# Antibody Fv variants against a Pseudomonadota carrier domain-containing protein

Target, a carrier domain-containing protein (possibly one domain of it): MRKVIESVFLEVFKREADGDPLPDITETMILLDSGLDSLGFAILVVELEGRLGFDPFSLSEEAFYPQTFGEFIEFYEKNKP

Starting Fv: VH: QVQLQESGPGLVKPSETLSLTCTVSGFSKERHLSHWVRQAPGKGLEWLGVIMDAGFRIYNTPFTSRLTISVDTSKNQFSLKLSSVTAADTAVYYCARQAPSPSYHWGQGTLVTVSS VL: EIVLTQSPDFQSVTPKEKVTITCRASQSVSKQMHWYQQKPDQSPKLLIKHASELQSGIPSRFSGSGSGTDFTLTINSLEAEDAATYYCQQDLIFTYTFGQGTKLEIK

A model of the two together, with the target as the first chain:
């Protein structure tokens, strides 16, 4: 799961960011500083649903806002069917 | 120029379902987020939820059990259904579109009154 | 839920004065803060995006600043047409919320 999320993130980043070099993807990387905006992250979630078969953000009732890439992955792992 | 217009009944009885449609006109091929927002008389703006394409949805927490947002891409429309309404759901309802850069386009708003 | 708290709720102001409105978020929203103007019976109008970027067509007397949790909208020389209610709004990836609003009236 983690490798799929990393791969899709890089694909979306390449399309949606301003052509800057890819950041090193680490668990501590801050999502809002990655170069993607809220629309870019919505695209990421839609594409991950296509690859993984579920969307944890539509399933969760909690107001959870991952700040780091590690938190983003953990949210997918916690809510996988 | 992208334009949004809300439509639907202005009066809904308590316990029934409030149903609104937003029609989007103007040229755009960009991916976007479609929002519903409301404003009770004399109150502030309250975000209800958002949809991208026919699948991605997030609803504001108080509304998750009552709210459905849907898209009809063939008609360039997205819709709101809010079930089990009470007088507290009386508000002006706005649709809004979030596109890159970001740009935000708002409809004119439509008043929906919940009354017997 | 991210709560946005504006200050003041209401201010009566004289034309030409400098006006400052603040918005505090209950947790960091980075620069994902926007400011809207709403006049009676009108839709909200975007003034400032990403905390400090002036929207096209908005007069330069409007400016915004801040990041994280503390944000400010400034009107440097208030004009009569600026009488309205002002809202901060965050659009962090997975929620969207508005502040409670600040109403400006002209003396």
């Amino acid at each position: 799961m983690r490798k799929v999320i990393e791969s899709v993130f890089l694909e979306v980043f390449k399309r949606e960011a301003d052509g800057d070099p890819l950041p090193d993807i680490t668990e501590t990387m801050i999502l809002l500083d990655s170069g993607l905006d809220s629309l870019g992250f919505a695209i990421l979630v839609v594409e991950l649903e296509g690859r993984l078969g579920f969307d944890p953000f539509s399933l969760s009732e909690e107001a959870f806002y991952p700040q780091t890439f590690g938190e983003f992955i953990e949210f997918y792992e916690k809510n996988k069917p | 120029q992208v334009q949004l217009q809300e439509s639907g009944p202005g009066l809904v009885k308590p316990s029934e379902t409030l149903s609104l449609t937003c029609t989007v006109s103007g040229f755009s091929k960009e991916r976007h987020l479609s929002h519903w927002v409301r404003q009770a008389p004399g109150k502030g703006l309250e975000w209800l939820g958002v949809i991208m394409d026919a699948g991605f949805r997030i609803y504001n927490t108080p509304f998750t059990s009552r709210l459905t947002i849907s898209v009809d891409t063939s008609k360039n429309q997205f819709s709101l259904k809010l079930s089990s309404v009470t007088a507290a759901d009386t508000a002006v309802y706005y649709c809004a579109r979030q596109a890159p850069s970001p740009s935000y386009h708002w409809g004119q708003g439509t008043l929906v009154t919940v009354s017997s | 839920e991210i709560v946005l708290t504006q200050s003041p709720d209401f201010q009566s102001v004289t034309p030409k004065e400098k006006v400052t409105i603040t918005c505090r978020a209950s947790q960091s929203v980075s620069k994902q803060m926007h400011w809207y103007q709403q006049k009676p019976d009108q839709s909200p109008k975007l003034l400032i995006k990403h905390a400090s970027e002036l929207q096209s067509g908005i007069p330069s007397r409007f400016s915004g600043s801040g990041s994280g949790t503390d944000f400010t909208l400034t009107i440097n020389s208030l004009e009569a047409e600026d009488a309205a209610t002002y809202y901060c709004q965050q659009d962090l990836i997975f929620t969207y919320t508005f502040g409670q609003g600040t109403k400006l009236e002209i003396k």

Binder residues are marked HC (heavy chain) or LC (light chain), and numbering is sequential along each chain. All structures and outcomes were computational predictions, and none was measured.

The site centred on a largely hydrophobic target helix running from S38 to E47. In the starting model, HC R31, L33, M52, F56 and P100 covered target L39, A42, I43 and V45, while HC Q98 hydrogen-bonded to target S38. LC residues 92 to 95 lay against target L32, F41, F57, Y65, P66 and F72.

## CDR-H1 and CDR-L3 around the helix

Trial 1, HC L33P + LC D91M, gave a poorer predicted binder than the starting Fv, which remained the parent sequence. HC L33 had rested on target L39 and A42, and LC D91 had grazed target S38. Proline is shorter than leucine and restricts the backbone, but the variant could not be placed reliably enough to explain the loss.

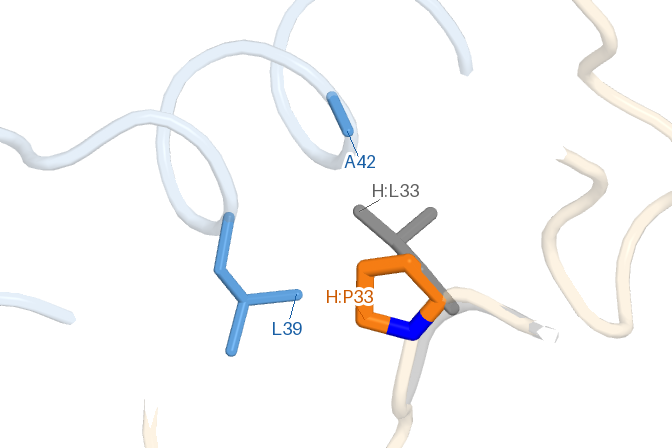
HC L33P beside target L39 and A42, with the old side chain gray, the new one orange and target residues blue. These views use one predicted model apiece and draw its polar contacts as dashes; the text counts only contacts that most of the models share.

In trial 2, HC R31V + LC D91I was a comparable predicted binder and was not kept. The pose shifted, and the valine met target A42 and V46 as well as I43, which arginine had already touched. LC I91 only brushed target D37 and S38. HC F56 traded target A42 and V45 for F41, so gains and losses may have cancelled.

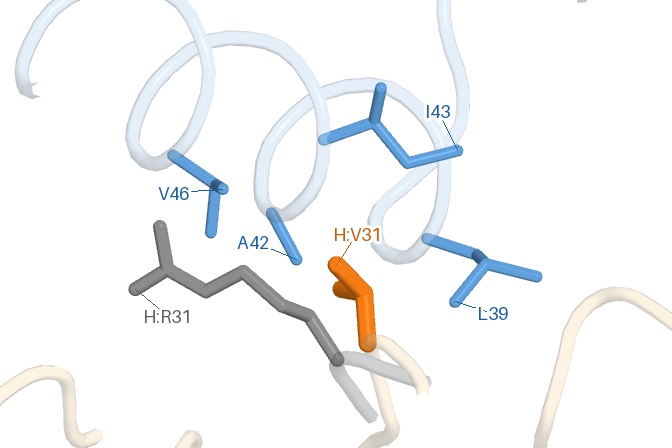
HC R31V near target A42, I43 and V46, with the old binder laid onto the new pose.

HC R31F + HC L33Y, trial 3, produced a far poorer predicted binder. The original pair had covered target L39, A42 and I43, whereas the variant had no dependable pose. Aromatic rings may have been too bulky this close to the helix.

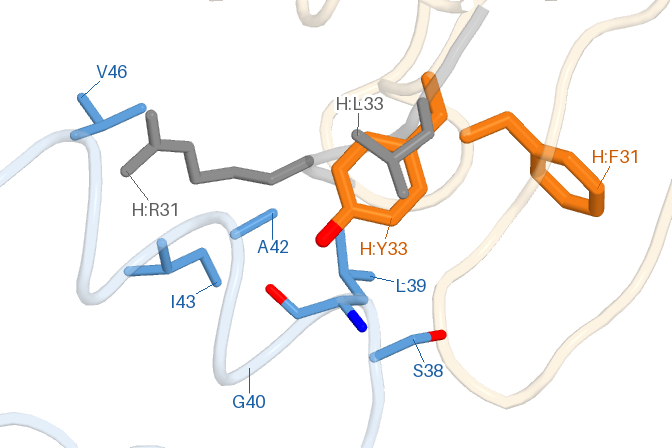
HC R31F + HC L33Y near target L39, A42 and I43, with the variant laid onto the earlier pose.

Trial 4 combined HC L33Y + LC I93F and was also a far poorer predicted binder. LC I93 had leaned on target F41, and the new contacts could not be assigned with confidence. The tyrosine shared with trial 3 suggested crowding at HC 33, although it was not tested alone.

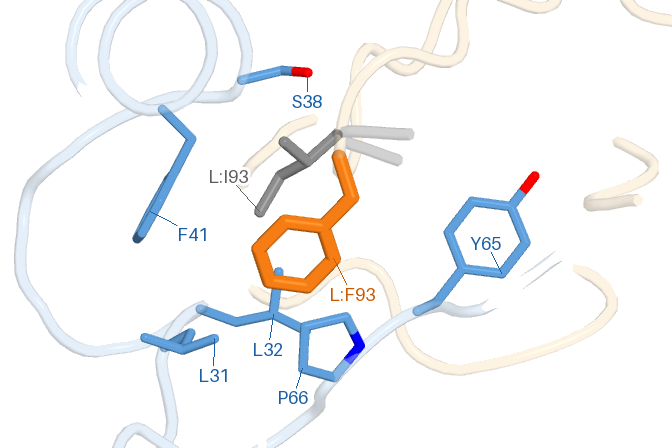
LC I93F among target L31, L32, F41 and Y65.

## CDR-H3, CDR-H2 and the flanks of the helix

With HC P100R + LC F94M, trial 5 was a better predicted binder and became the parent sequence. Arginine kept proline's contact with target L39 and added salt bridges to target E16 and D37, its long chain and charged tip suiting a leucine bordered by acids. LC F94 had touched target F57, Y65, P66 and F72, while the flexible methionine settled on V45 and F57. The salt bridges were a plausible source of the gain, but either substitution could have contributed.

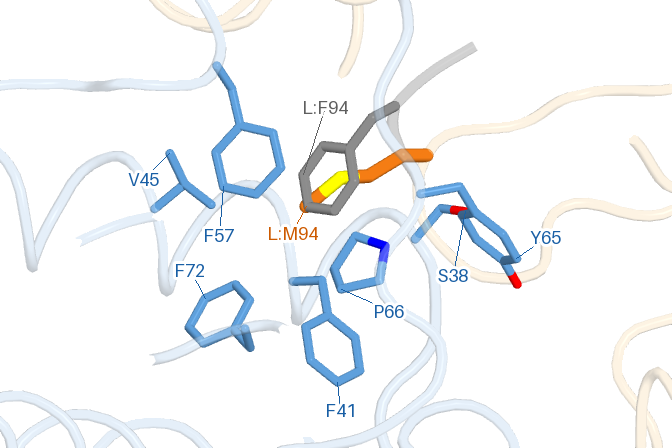
LC F94M among target V45, F57, Y65, P66 and F72.

Trial 6, HC F56I + LC Q32K, was a poorer predicted binder than this new parent sequence. HC F56 had spanned target A42, V45 and V46, whereas isoleucine reached V45 and F57. Lysine made fuller contact with target D37 than glutamine had, though without a salt bridge. HC R31 also lost the salt bridge it made to target E47 in the parent model, so reduced contact with the helix may have mattered.

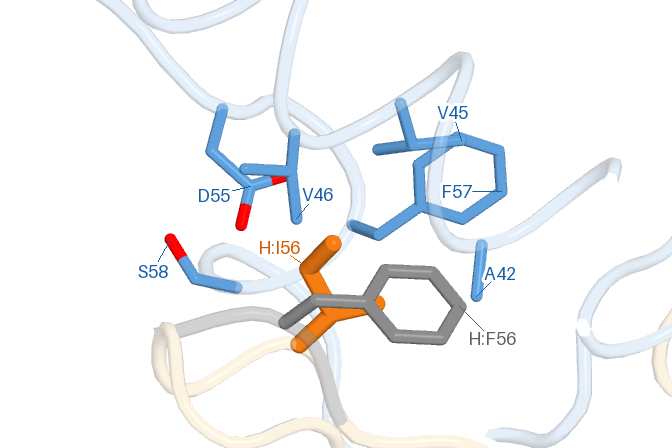
HC F56I beside target A42, V45, V46 and F57.

HC D53S + HC R100S made trial 7 a poorer predicted binder. Either residue at HC 53 only skimmed target V46. Serine at HC 100, short and uncharged, gave up the salt bridges to target E16 and D37 and the packing against L39, which seemed the likelier cause.

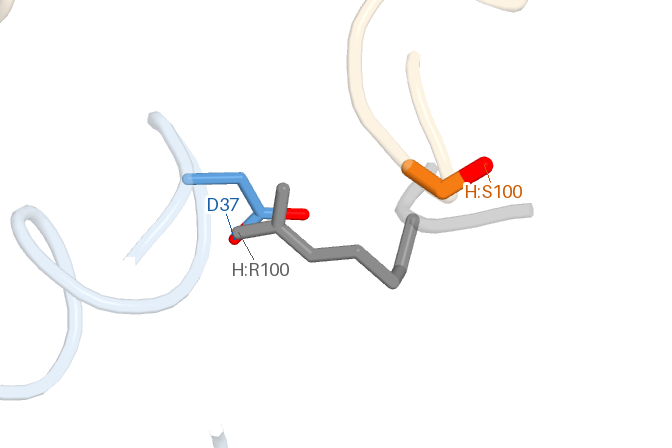
HC R100S near target D37, with the old binder laid onto the new pose.

In trial 8, HC R100Y + LC L92W yielded a poorer predicted binder. Tryptophan lay on target L32 as leucine had, but tyrosine made only glancing contact with target E16 and L39. A large neutral side chain apparently could not replace arginine's charge pairing.

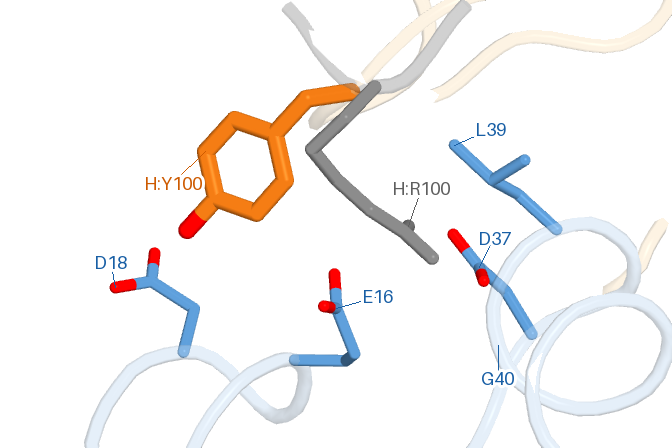
HC R100Y near target E16, D37 and L39.

Trial 9 introduced HC R31N + HC F56Q and was a poorer predicted binder. Asparagine lost arginine's salt bridge to target E47 and scarcely reached L39 and I43. Glutamine kept target V46 but let go of A42 and V45. Both polar replacements probably covered the hydrophobic helix less well, despite a new contact between LC I2 and target Y65.

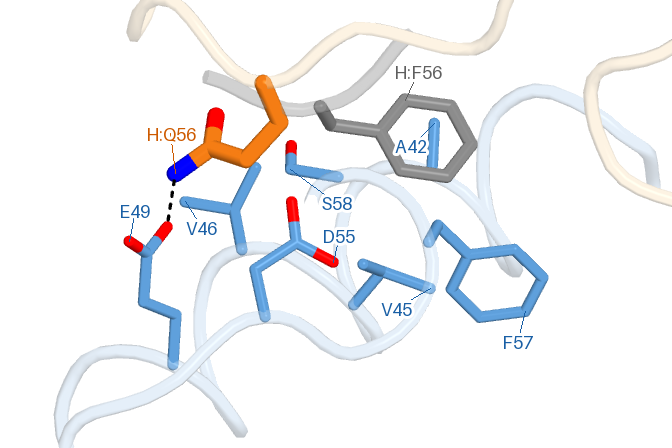
HC F56Q beside target A42, V45 and V46.

## Target S38 and the adjoining helix face

LC D91E + LC L92G, trial 10, gave a better predicted binder and was carried forward. Aspartate had simply rested against target S38, whereas glutamate, one methylene longer, also hydrogen-bonded to it. Glycine surrendered most of leucine's contact with target L32, while LC I93 gained target P66 and LC Y96 gained target S38. The new bond, a more flexible loop or both may have helped.

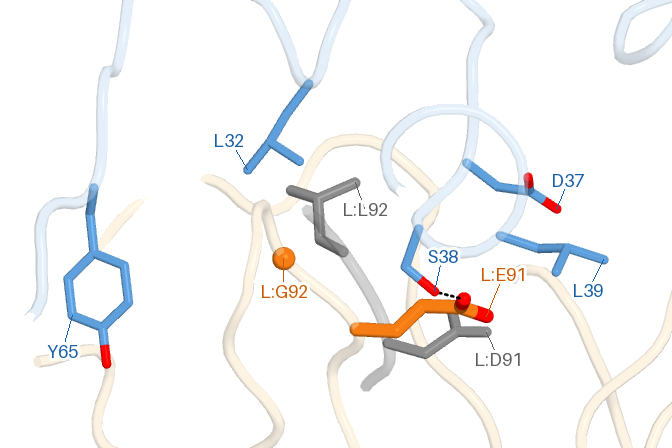
LC D91E + LC L92G near target L32, D37 and S38.

Trial 11, HC M52L + HC Q98D, was about as good a predicted binder as the parent sequence, which was retained. Leucine matched methionine's packing on target A42, I43 and V46, and LC M94 picked up A42. The shorter aspartate lost glutamine's hydrogen bond to target S38, suggesting that this bond was dispensable here.

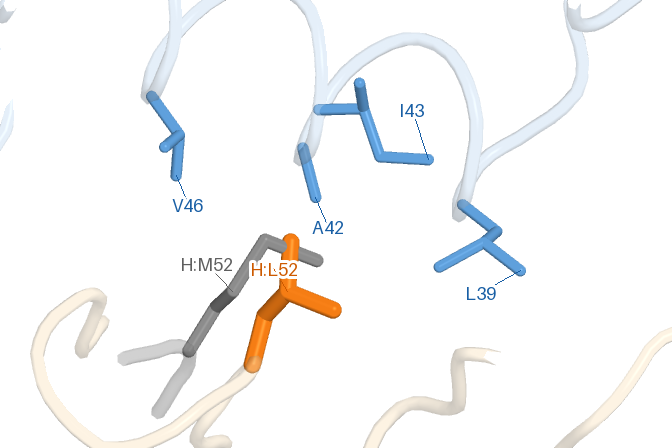
HC M52L against target A42, I43 and V46.

In trial 12, HC L33K + HC I58L was a far poorer predicted binder. Lysine stayed on target L39 and formed a salt bridge with D37, but the pose shifted. HC 58 moved from target F57 to L39, HC M52 left target A42 and V46, and HC R31 left target I43 to pair with E16. The new salt bridges apparently did not compensate for the displaced hydrophobic packing.

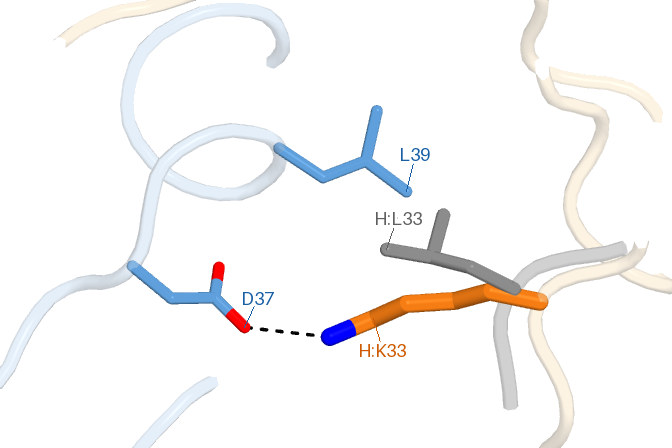
HC L33K near target D37 and L39, with the old binder laid onto the new pose.

HC H32L + HC G55E left trial 13 a similar predicted binder, and neither substitution was kept. HC 32 grazed target L39 before and after. HC G55 had lightly touched target D55, while glutamate lay on V46. Since HC M52 lost target V46, one contact may simply have replaced another.

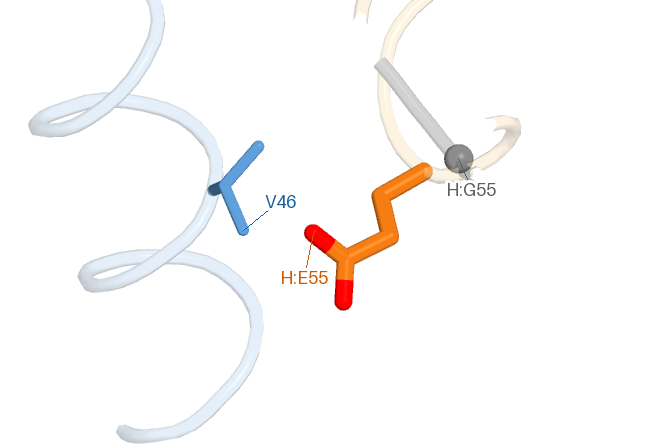
HC G55E beside target V46, with the old binder laid onto the new pose.

Trial 14 paired HC L33V + HC D53T and gave a poorer predicted binder. Leucine's packing on target L39 dwindled to marginal contact with L39 and A42, and HC 53 lost its faint contact with target V46. Valine was probably too short, implying that shape mattered at HC 33 as well as hydrophobicity.

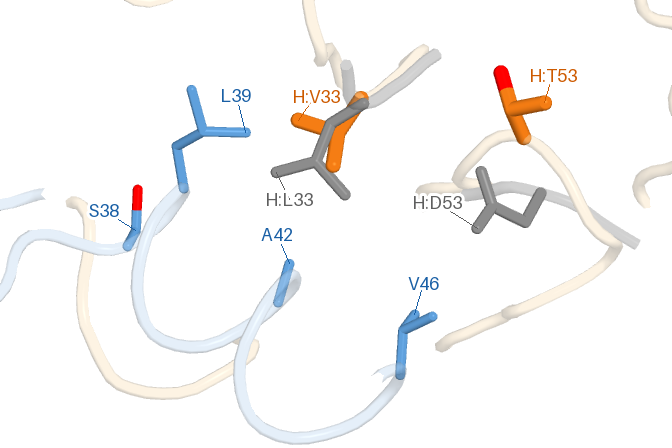
HC L33V + HC D53T near target L39, A42 and V46.

## CDR-L1 and the target segment from L32 to S38

In trial 15, LC Q32W + LC E91A was a better predicted binder and became the parent sequence. Glutamine had hardly engaged target L32, L36 and D37. Tryptophan spread over target G35, L36 and D37 and hydrogen-bonded to the L32 backbone, as suits a broad ring bearing an NH donor. Alanine bonded to target S38 through its own backbone, so glutamate's side chain appeared unnecessary. LC I93 lost target P66, and the separate effects of the substitutions were not resolved.

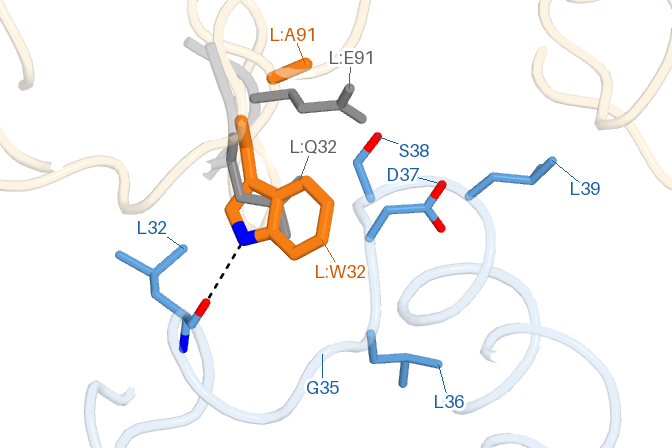
LC Q32W + LC E91A beside target L32, G35, L36, D37 and S38.

LC S30R + LC Y96N, trial 16, produced a poorer predicted binder. Serine had hydrogen-bonded to target D33 and the L32 backbone, whereas arginine merely lay against D33. Asparagine lost tyrosine's hydrogen bond and packing at target S38. Heavy-chain contacts were both gained and lost, but the missing light-chain hydrogen bonds offered the simplest explanation.

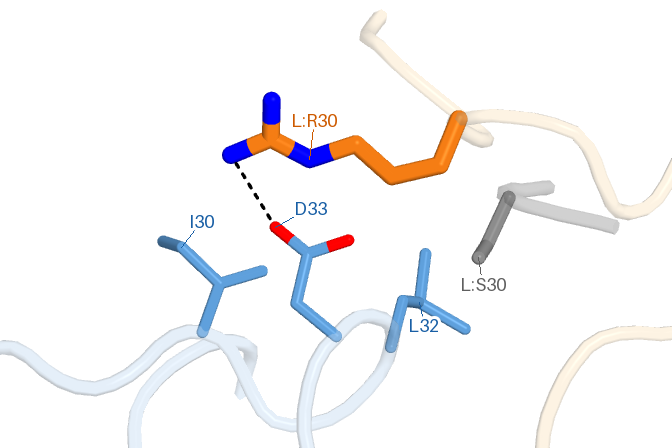
LC S30R near target I30, L32 and D33.

Trial 17, HC Q98L + LC W32Y, was a poorer predicted binder. Leucine lost the hydrogen bond to target S38 and only brushed L39. Tyrosine touched target L32 and D37 and bonded to the L36 backbone, but no longer covered G35, and LC S30 lost its bond to target D33. Because trial 11 had tolerated losing the HC Q98 bond, the smaller ring was the likelier, though unproven, cause.

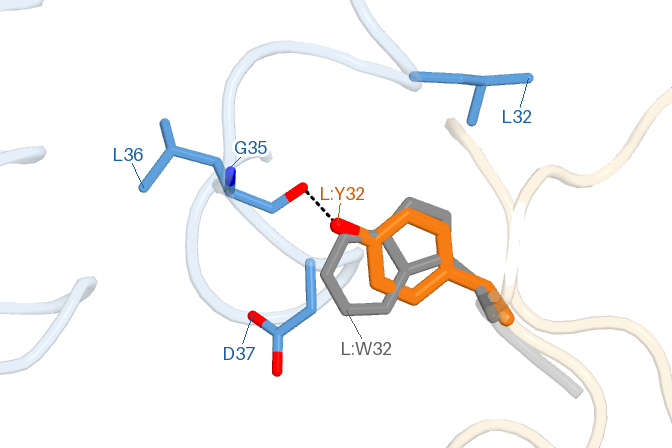
LC W32Y beside target L32, G35, L36 and D37.

## The whole interface

The best design came from trial 15 and was a far better predicted binder than the starting Fv, with a confidently modelled interface. It differed from the start by HC P100R + LC Q32W + LC D91A + LC L92G + LC F94M.

Best Fv: VH: QVQLQESGPGLVKPSETLSLTCTVSGFSKERHLSHWVRQAPGKGLEWLGVIMDAGFRIYNTPFTSRLTISVDTSKNQFSLKLSSVTAADTAVYYCARQARSPSYHWGQGTLVTVSS VL: EIVLTQSPDFQSVTPKEKVTITCRASQSVSKWMHWYQQKPDQSPKLLIKHASELQSGIPSRFSGSGSGTDFTLTINSLEAEDAATYYCQQAGIMTYTFGQGTKLEIK

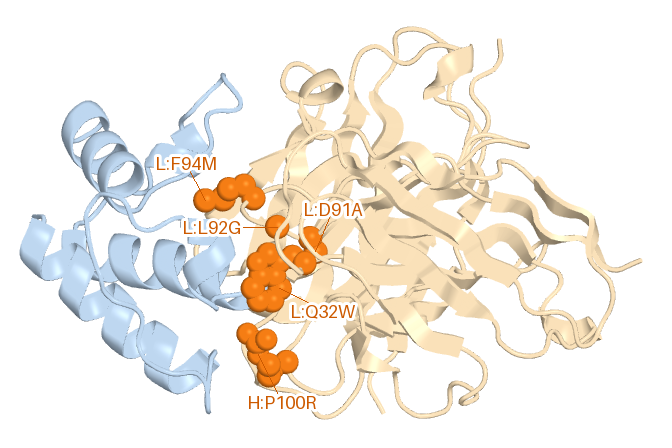
The whole final complex, with the target pale blue, the binder pale orange and side chains that differ from the start as orange spheres.

The predictions favored a hydrophobic centre, with leucine at HC 33, methionine or leucine at HC 52 and phenylalanine at HC 56 along the target helix. Beside them, HC I58 and LC I93, M94 and T95 covered the target's aromatic patch of F41, F57 and Y65. At the edges, the models favored arginine at HC 100 for target E16 and D37, and tryptophan at LC 32 over the target loop from G35 to D37, while HC R31 paired with target E47. Hydroxyl side chains at LC 30 and LC 96 suited target D33 and S38 respectively, and small residues sufficed at LC 91 and 92.

Because substitutions came in pairs, each positional preference was an inference. Within that limit, the predictions argued against bulky, charged, shorter or backbone-restricting residues at HC 33, removing the ring at HC 56 or the charge at HC 100, shrinking the ring at LC 32, and giving up the hydrogen bonds at LC 30 and LC 96.